# Swaps in a minibinder against an OmpR/PhoB-type domain

The target is an OmpR/PhoB-type domain-containing protein from Pseudomonadota.

Target sequence: MFRDLVMDIRAQRVTLCGQPIKVRPLEFRLLQHFLEHPEQVFSRAELLSTIWGQNVHVTSRTVDLHIGRLRKALNGCGRRNYIRTVHSRGYSLDAQE

Starting binder sequence: QPPSIKLSKKETRELARILAKRVEEEFKPEGIGEEFARMFREIVKEAGGNAVMILNNYESVLQ

In silico complex, binder last:
């Protein structure tokens, strides 16, 4: 649905450049959220609230860990930087062509 | 009033070592085990000996 990245929510599958890739459950939720809001910048606090919820007390550095895991899962054909770090603001899905 | 079980510095380092080793082994097949173990140790430092927070972060990392 976005460039060469396709997500099938019903099947819980992700395809990159026509090839299925393995994405752990939390990274799937992160990616789904980014795909629903392309190019929108989300702070760590916003991601914690949306993905982990209000009742789970984790550190904001945990967001960085999961973004890193998502980036490595998306390390595939041609383009390596689907997720962009927006200095001092957070993370976004990069629409760079 | 978040619940907390405060660990000593020594207890915190030992828990971090044990859990970071498990993180490393979980992600070793993906080639990122040492990187994620190091990141988890930093997470433990930020939790400041709060055992509940350390375990919540550990559970998140293993999802």

Every structure and every change in binding described here is a computed prediction, not a measurement.

## Helix 2 beside target R61

Say we engineer I43V into the starting binder, our first parent. Is the prediction a gain, a loss or no real change in binding?

No real change. Binder I43, in helix 2, rests against target R61 and T62. The shorter valine keeps only R61, and binder E46 loses its packing and salt bridge with that arginine. These losses appear to cost little, and the parent stays.

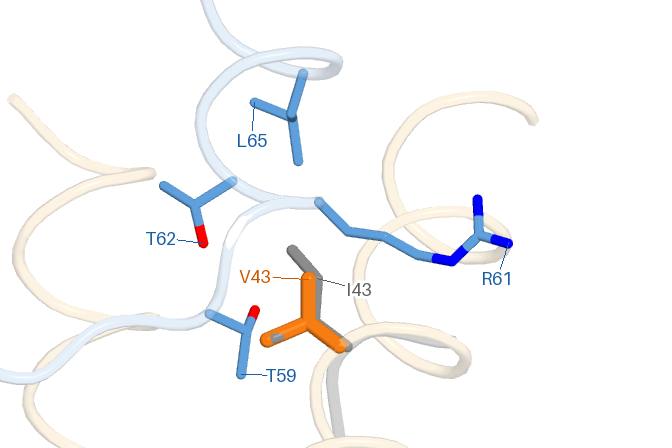
I43V beside target T59, R61, T62 and L65, with the old side chain gray, the new one orange and target residues blue. Here and below, any dashes link polar atoms that lie close in one sampled model; the text follows the consensus of the predictions, so the two can differ.

How does the I43M variant stack up against the parent on predicted binding?

Roughly level. Methionine reaches target R61 and T62 as isoleucine does, so a flexible nonpolar chain seems an adequate substitute. Elsewhere, binder N57 loses its hydrogen bond to the side chain of target T59. The swap is not kept.

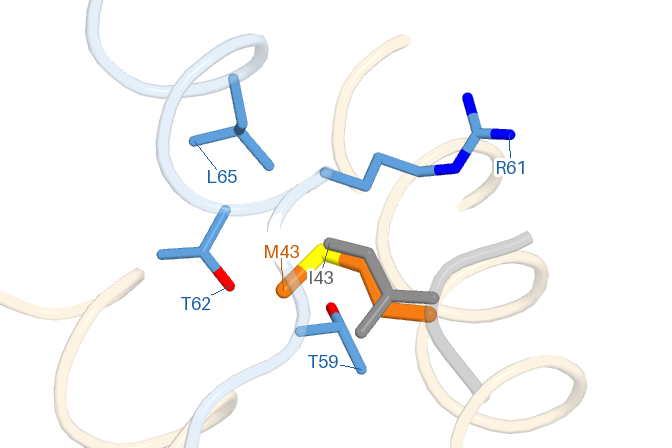
I43M with target T59, R61, T62 and L65.

Is E46F expected to strengthen binding?

No, it is probably neutral. Binder E46, in helix 2, lies against target R61 and pairs with its charge. Phenylalanine keeps the packing but cannot form the salt bridge. Binder I43 gains contact with target T59 and L65, and the backbone of binder Q63 bonds to target R24, while binder F36 and E42 let go of target L65 and R61, respectively. The changes may simply cancel, and the parent stands.

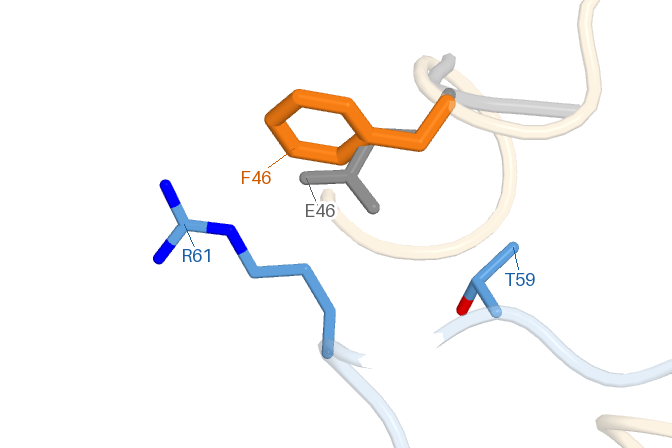
E46F with target T59 and R61.

## Helix 3 at the target loop

Suppose we put N57S into the binder. Should we expect a gain, a loss or no real change in binding?

A gain. Binder N57, in helix 3, touches target V58 and hydrogen-bonds to target T62 and to both the backbone and side chain of target T59. Serine gives up only the bond to the T59 side chain.

Meanwhile, binder I43 reaches target T59, binder E46 bonds to the backbone of target R61, and the backbone of binder Q63 bonds to target R24. A smaller polar residue may let the surrounding interface settle closer. This variant becomes the parent.

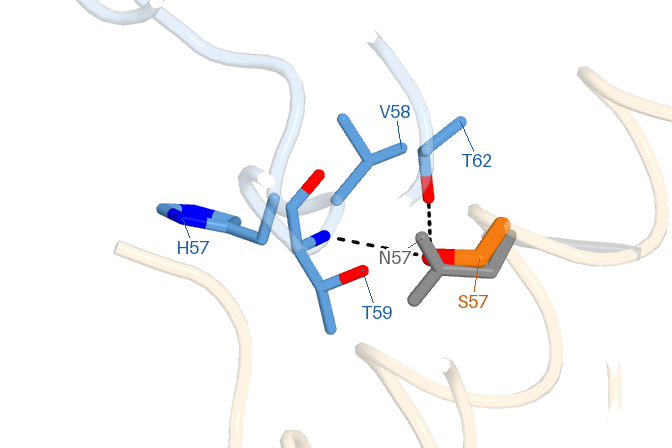
N57S with target H57, V58, T59 and T62.

## Helices 2 and 3 along the target helix

Where does I32W stand against the new parent on predicted binding?

Ahead of it. At the start of binder helix 2, both isoleucine and tryptophan lean on target K72. The broad aromatic ring plausibly covers more of the lysine's hydrocarbon chain and may interact favorably with its charge. Binder M39 also picks up contact with target D64. I32W is carried forward with N57S.

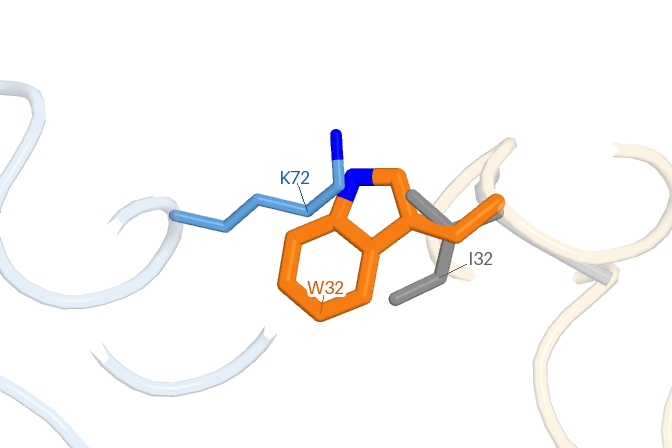
I32W with target K72.

Is I43L/S60N predicted to strengthen binding?

No, it probably weakens it greatly. In the parent, binder I43 nestles among target T59, R61, T62 and L65, while binder S60, in helix 3, hydrogen-bonds to target W52 and H66. Leucine branches differently and asparagine is larger than serine, so either could disturb a close fit. The variant has no reliable placement on the target, and this pair alone cannot assign blame. Neither swap is kept.

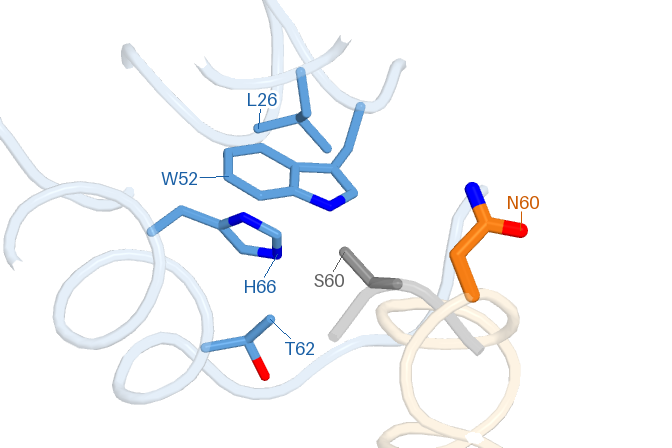
S60N, with the variant laid onto the parent's pose, beside target L26, W52, T62 and H66.

Say we introduce I43D. Is that a predicted gain, a loss or no real change in binding?

A large loss. Aspartate might look like a partner for target R61, but binder I43 provides nonpolar packing against that residue and target T59, T62 and L65. Burying a short, charged group there is probably costly. This remains an inference, since no trustworthy complex emerges. The parent keeps I43.

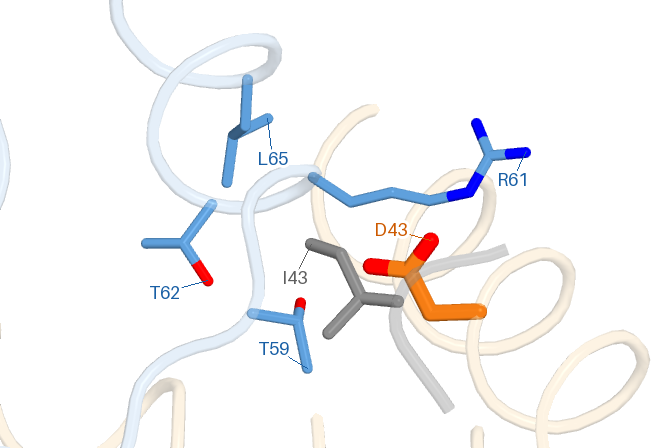
I43D with target T59, R61, T62 and L65.

## The loop between helices 1 and 2

How does G31Y compare with the parent on modelled binding?

Far behind it. Binder G31 sits in the loop before helix 2 and makes no lasting target contact, yet the tyrosine variant cannot be placed with confidence. Contacts do not explain this. Glycine permits backbone angles that other residues resist, and the turn may depend on them. The swap is dropped.

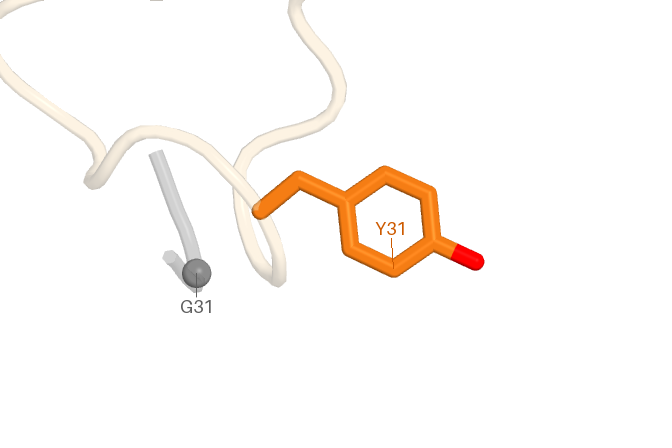
G31Y laid onto the parent's pose, with no target residue near enough to draw.

## Around target R24 and R61

Would E26K/E46Q be expected to strengthen binding?

Yes, likely. In helix 1, binder E26 forms a salt bridge with target R24. Lysine puts a like charge there instead, and binder F27 also loses contact with that arginine. In helix 2, binder Q46 gives up the salt bridge with target R61 but retains packing on target T59 and R61, along with hydrogen bonds to target S60 and the R61 backbone. It adds bonds to target T59 and the backbone of target S60.

Glutamine's amide both donates and accepts hydrogen bonds, which may outweigh the lost charge pairs, but neither swap is tested alone. Both enter the parent.

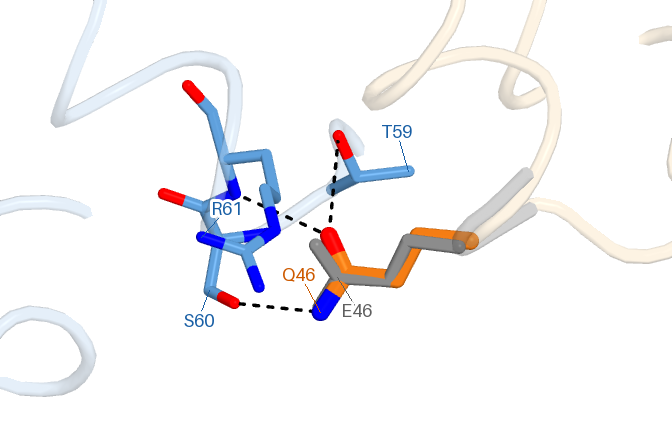
E46Q with target T59, S60 and R61.

## The turn before helix 2

Say we engineer G31Y into this updated parent. Does the prediction show a gain, a loss or no real change in binding?

A large loss. Binder G31 still has no steady partner on the target, and tyrosine again leaves the bound arrangement uncertain. The repeat in a different background supports the idea that the turn needs glycine's flexibility or small size. G31 stays.

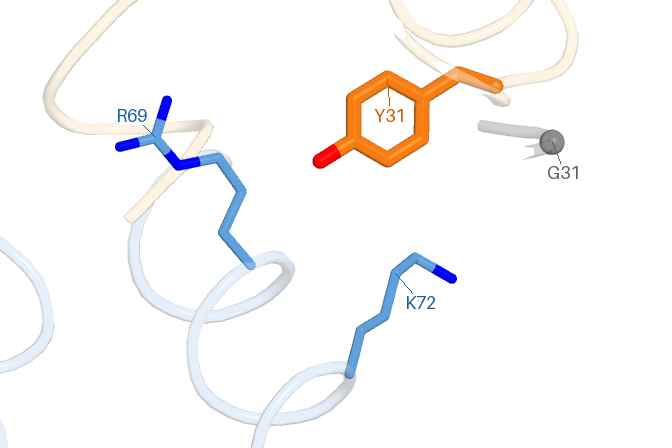
G31Y laid onto the parent's pose, near target R69 and K72.

## The polar face of helix 3

How does the binder's S60A variant stack up against the parent on predicted binding?

Far behind it. Alanine keeps the backbone hydrogen bond to target H66 but lacks the hydroxyl that bonds to target W52 and H66. Binder S57 also loses its hold on target T62, and binder I43 leaves target L65, although binder Q63 gains contact with target L26. The hydroxyl seems to anchor helix 3 and help position the surrounding contacts. Serine is retained.

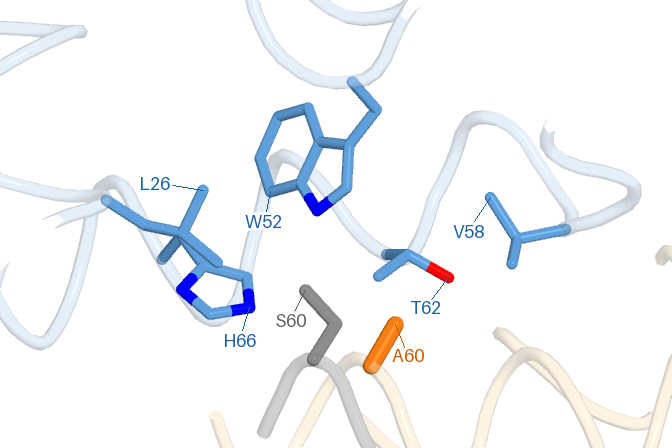
Binder S60A with target L26, W52, V58, T62 and H66.

Is N56S predicted to tighten binding?

No, it is probably neutral. Binder N56 hydrogen-bonds to the backbone of target H57, whereas the shorter serine only grazes target H57 and V58. Binder V52 gains contact with target H57, and binder S57 loses its packing against target T62. Unlike the bonds from binder S60, this one appears dispensable or easily compensated. The parent is unchanged.

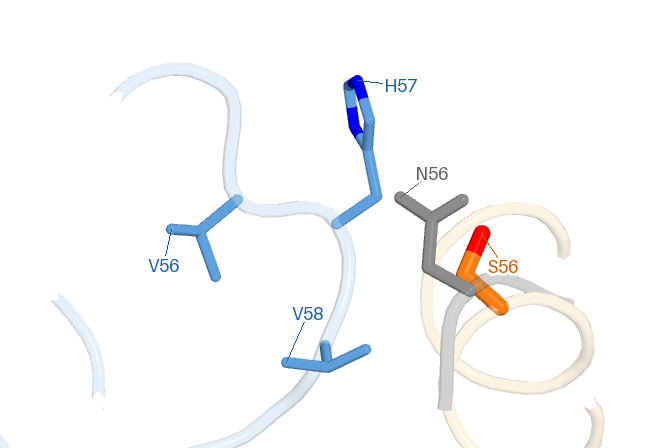
N56S with target V56, H57 and V58.

## Helix 2 near target T59

Suppose we make I43L by itself. Should we expect a gain, a loss or no real change in binding?

A large loss. Binder I43 fits among target T59, R61, T62 and L65, but its isomer yields no dependable complex and is set aside. This swap could account for the I43L/S60N result, leaving the effect of S60N unknown.

Being nonpolar is apparently not enough. Valine shares isoleucine's branching and methionine can flex, while leucine's forked end may fit poorly. However, valine and methionine are tested only in the starting design, where the site may be more forgiving.

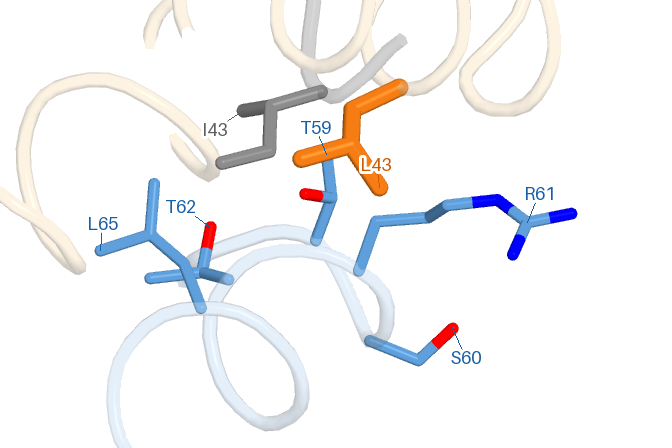
I43L laid onto the parent's pose, with target T59, S60, R61, T62 and L65.

Where does A47L stand against the parent on computed binding?

Far behind it. Binder A47, a helical turn beyond I43, only brushes target T59. Leucine might seem able to extend that contact, but the variant finds no convincing position on the target. The extra bulk may crowd the target loop or the binder's own helices. Alanine stays.

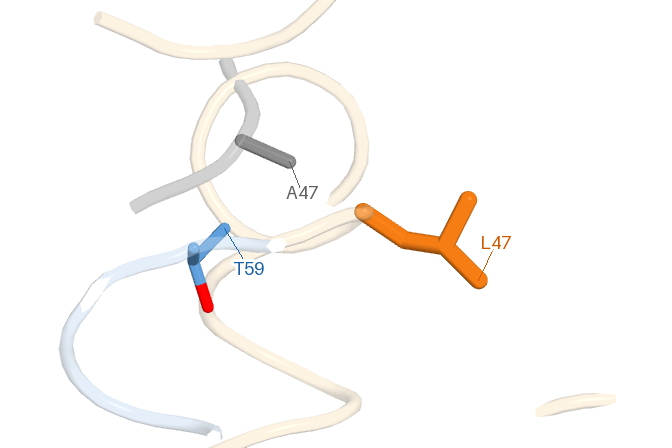
A47L laid onto the parent's pose, beside target T59.

## Around target L65 and R69

Is F36P expected to strengthen binding?

No, it probably weakens it severely. Binder F36, in helix 2, spreads across target L65, R69 and K72, while proline scarcely reaches L65. Binder E35 loses its salt bridge with target K72, and binder S57 its packing on target T62. New contacts from the binder's G31 backbone to target K72 and from binder W32 to target R69 do not compensate. Proline removes a broad nonpolar surface and probably distorts the helix too, so F36 remains.

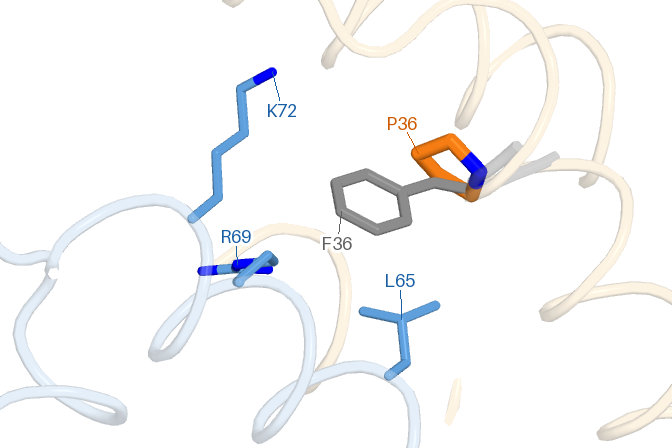
F36P with target L65, R69 and K72.

Say we build V61I into the binder. Is the prediction a gain, a loss or no real change in binding?

A loss. Binder V61, in helix 3, touches target L65 and hydrogen-bonds through its backbone to target R69. Isoleucine preserves these contacts and adds target H66. Binder F36 also reaches target G68, but binder E30 loses its salt bridge with target R24. The larger side chain may nudge the binder out of position despite the added contacts. Valine is kept.

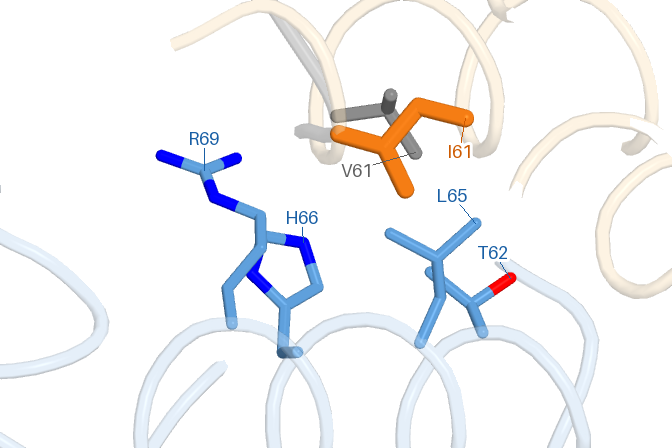
V61I with target T62, L65, H66 and R69.

## Helix 1 and the following loop

How does A16E/G31Y compare with the parent on predicted binding?

Far behind it. Neither binder A16, in helix 1, nor binder G31 contacts the target consistently, and the variant's placement is unresolved. G31Y alone already gives a large predicted loss, so all we learn of A16E is that it does not rescue it. Neither swap is adopted.

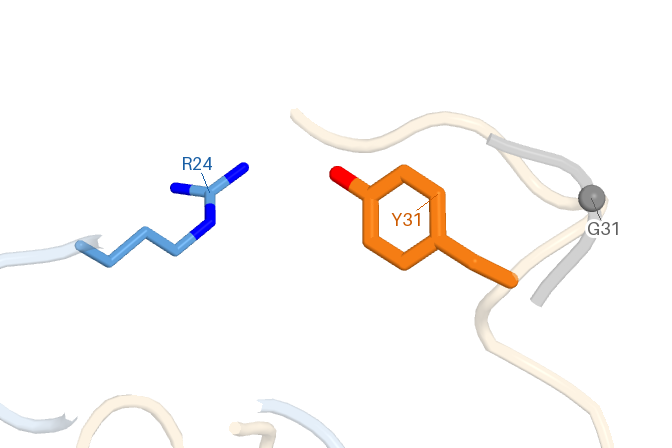
G31Y, with the A16E/G31Y variant laid onto the parent's pose, near target R24.

## The whole interface

The best design carries E26K/I32W/E46Q/N57S. It is predicted to bind far better than the starting design, and its interface is modelled with confidence.

Final binder sequence: QPPSIKLSKKETRELARILAKRVEEKFKPEGWGEEFARMFREIVKQAGGNAVMILNSYESVLQ

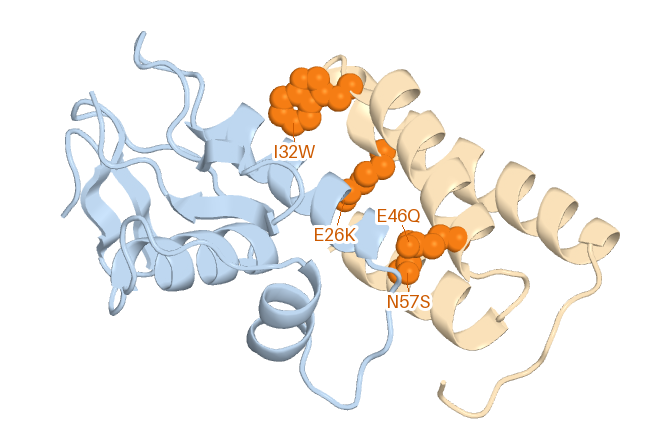
The final complex, with the target pale blue, the binder pale orange and the side chains changed by E26K/I32W/E46Q/N57S as orange spheres.

The predictions favor a binder that lays nonpolar side chains along the target helix from R61 to K72. That means aromatic residues at binder positions 32 and 36, which together cover target L65, R69 and K72, with isoleucine at binder 43 and valine at binder 61. Binder M39 adds packing, and binder E30 and E35 form salt bridges with target R24 and K72, respectively, though these positions are not varied.

Polar partners are favored beside that patch: serine at binder 60 for target W52 and H66, and serine at binder 57 for target T62 and the T59 backbone. Glutamine at binder 46 bonds to target T59, S60 and R61, although its predicted benefit is seen only together with E26K. Binder position 56 accepts either asparagine or serine.

In the binder, the predictions argue against aspartate or leucine at 43, added bulk at 47 or 61, proline at 36, tyrosine in place of the loop glycine at 31, and removal of the hydroxyl at 60.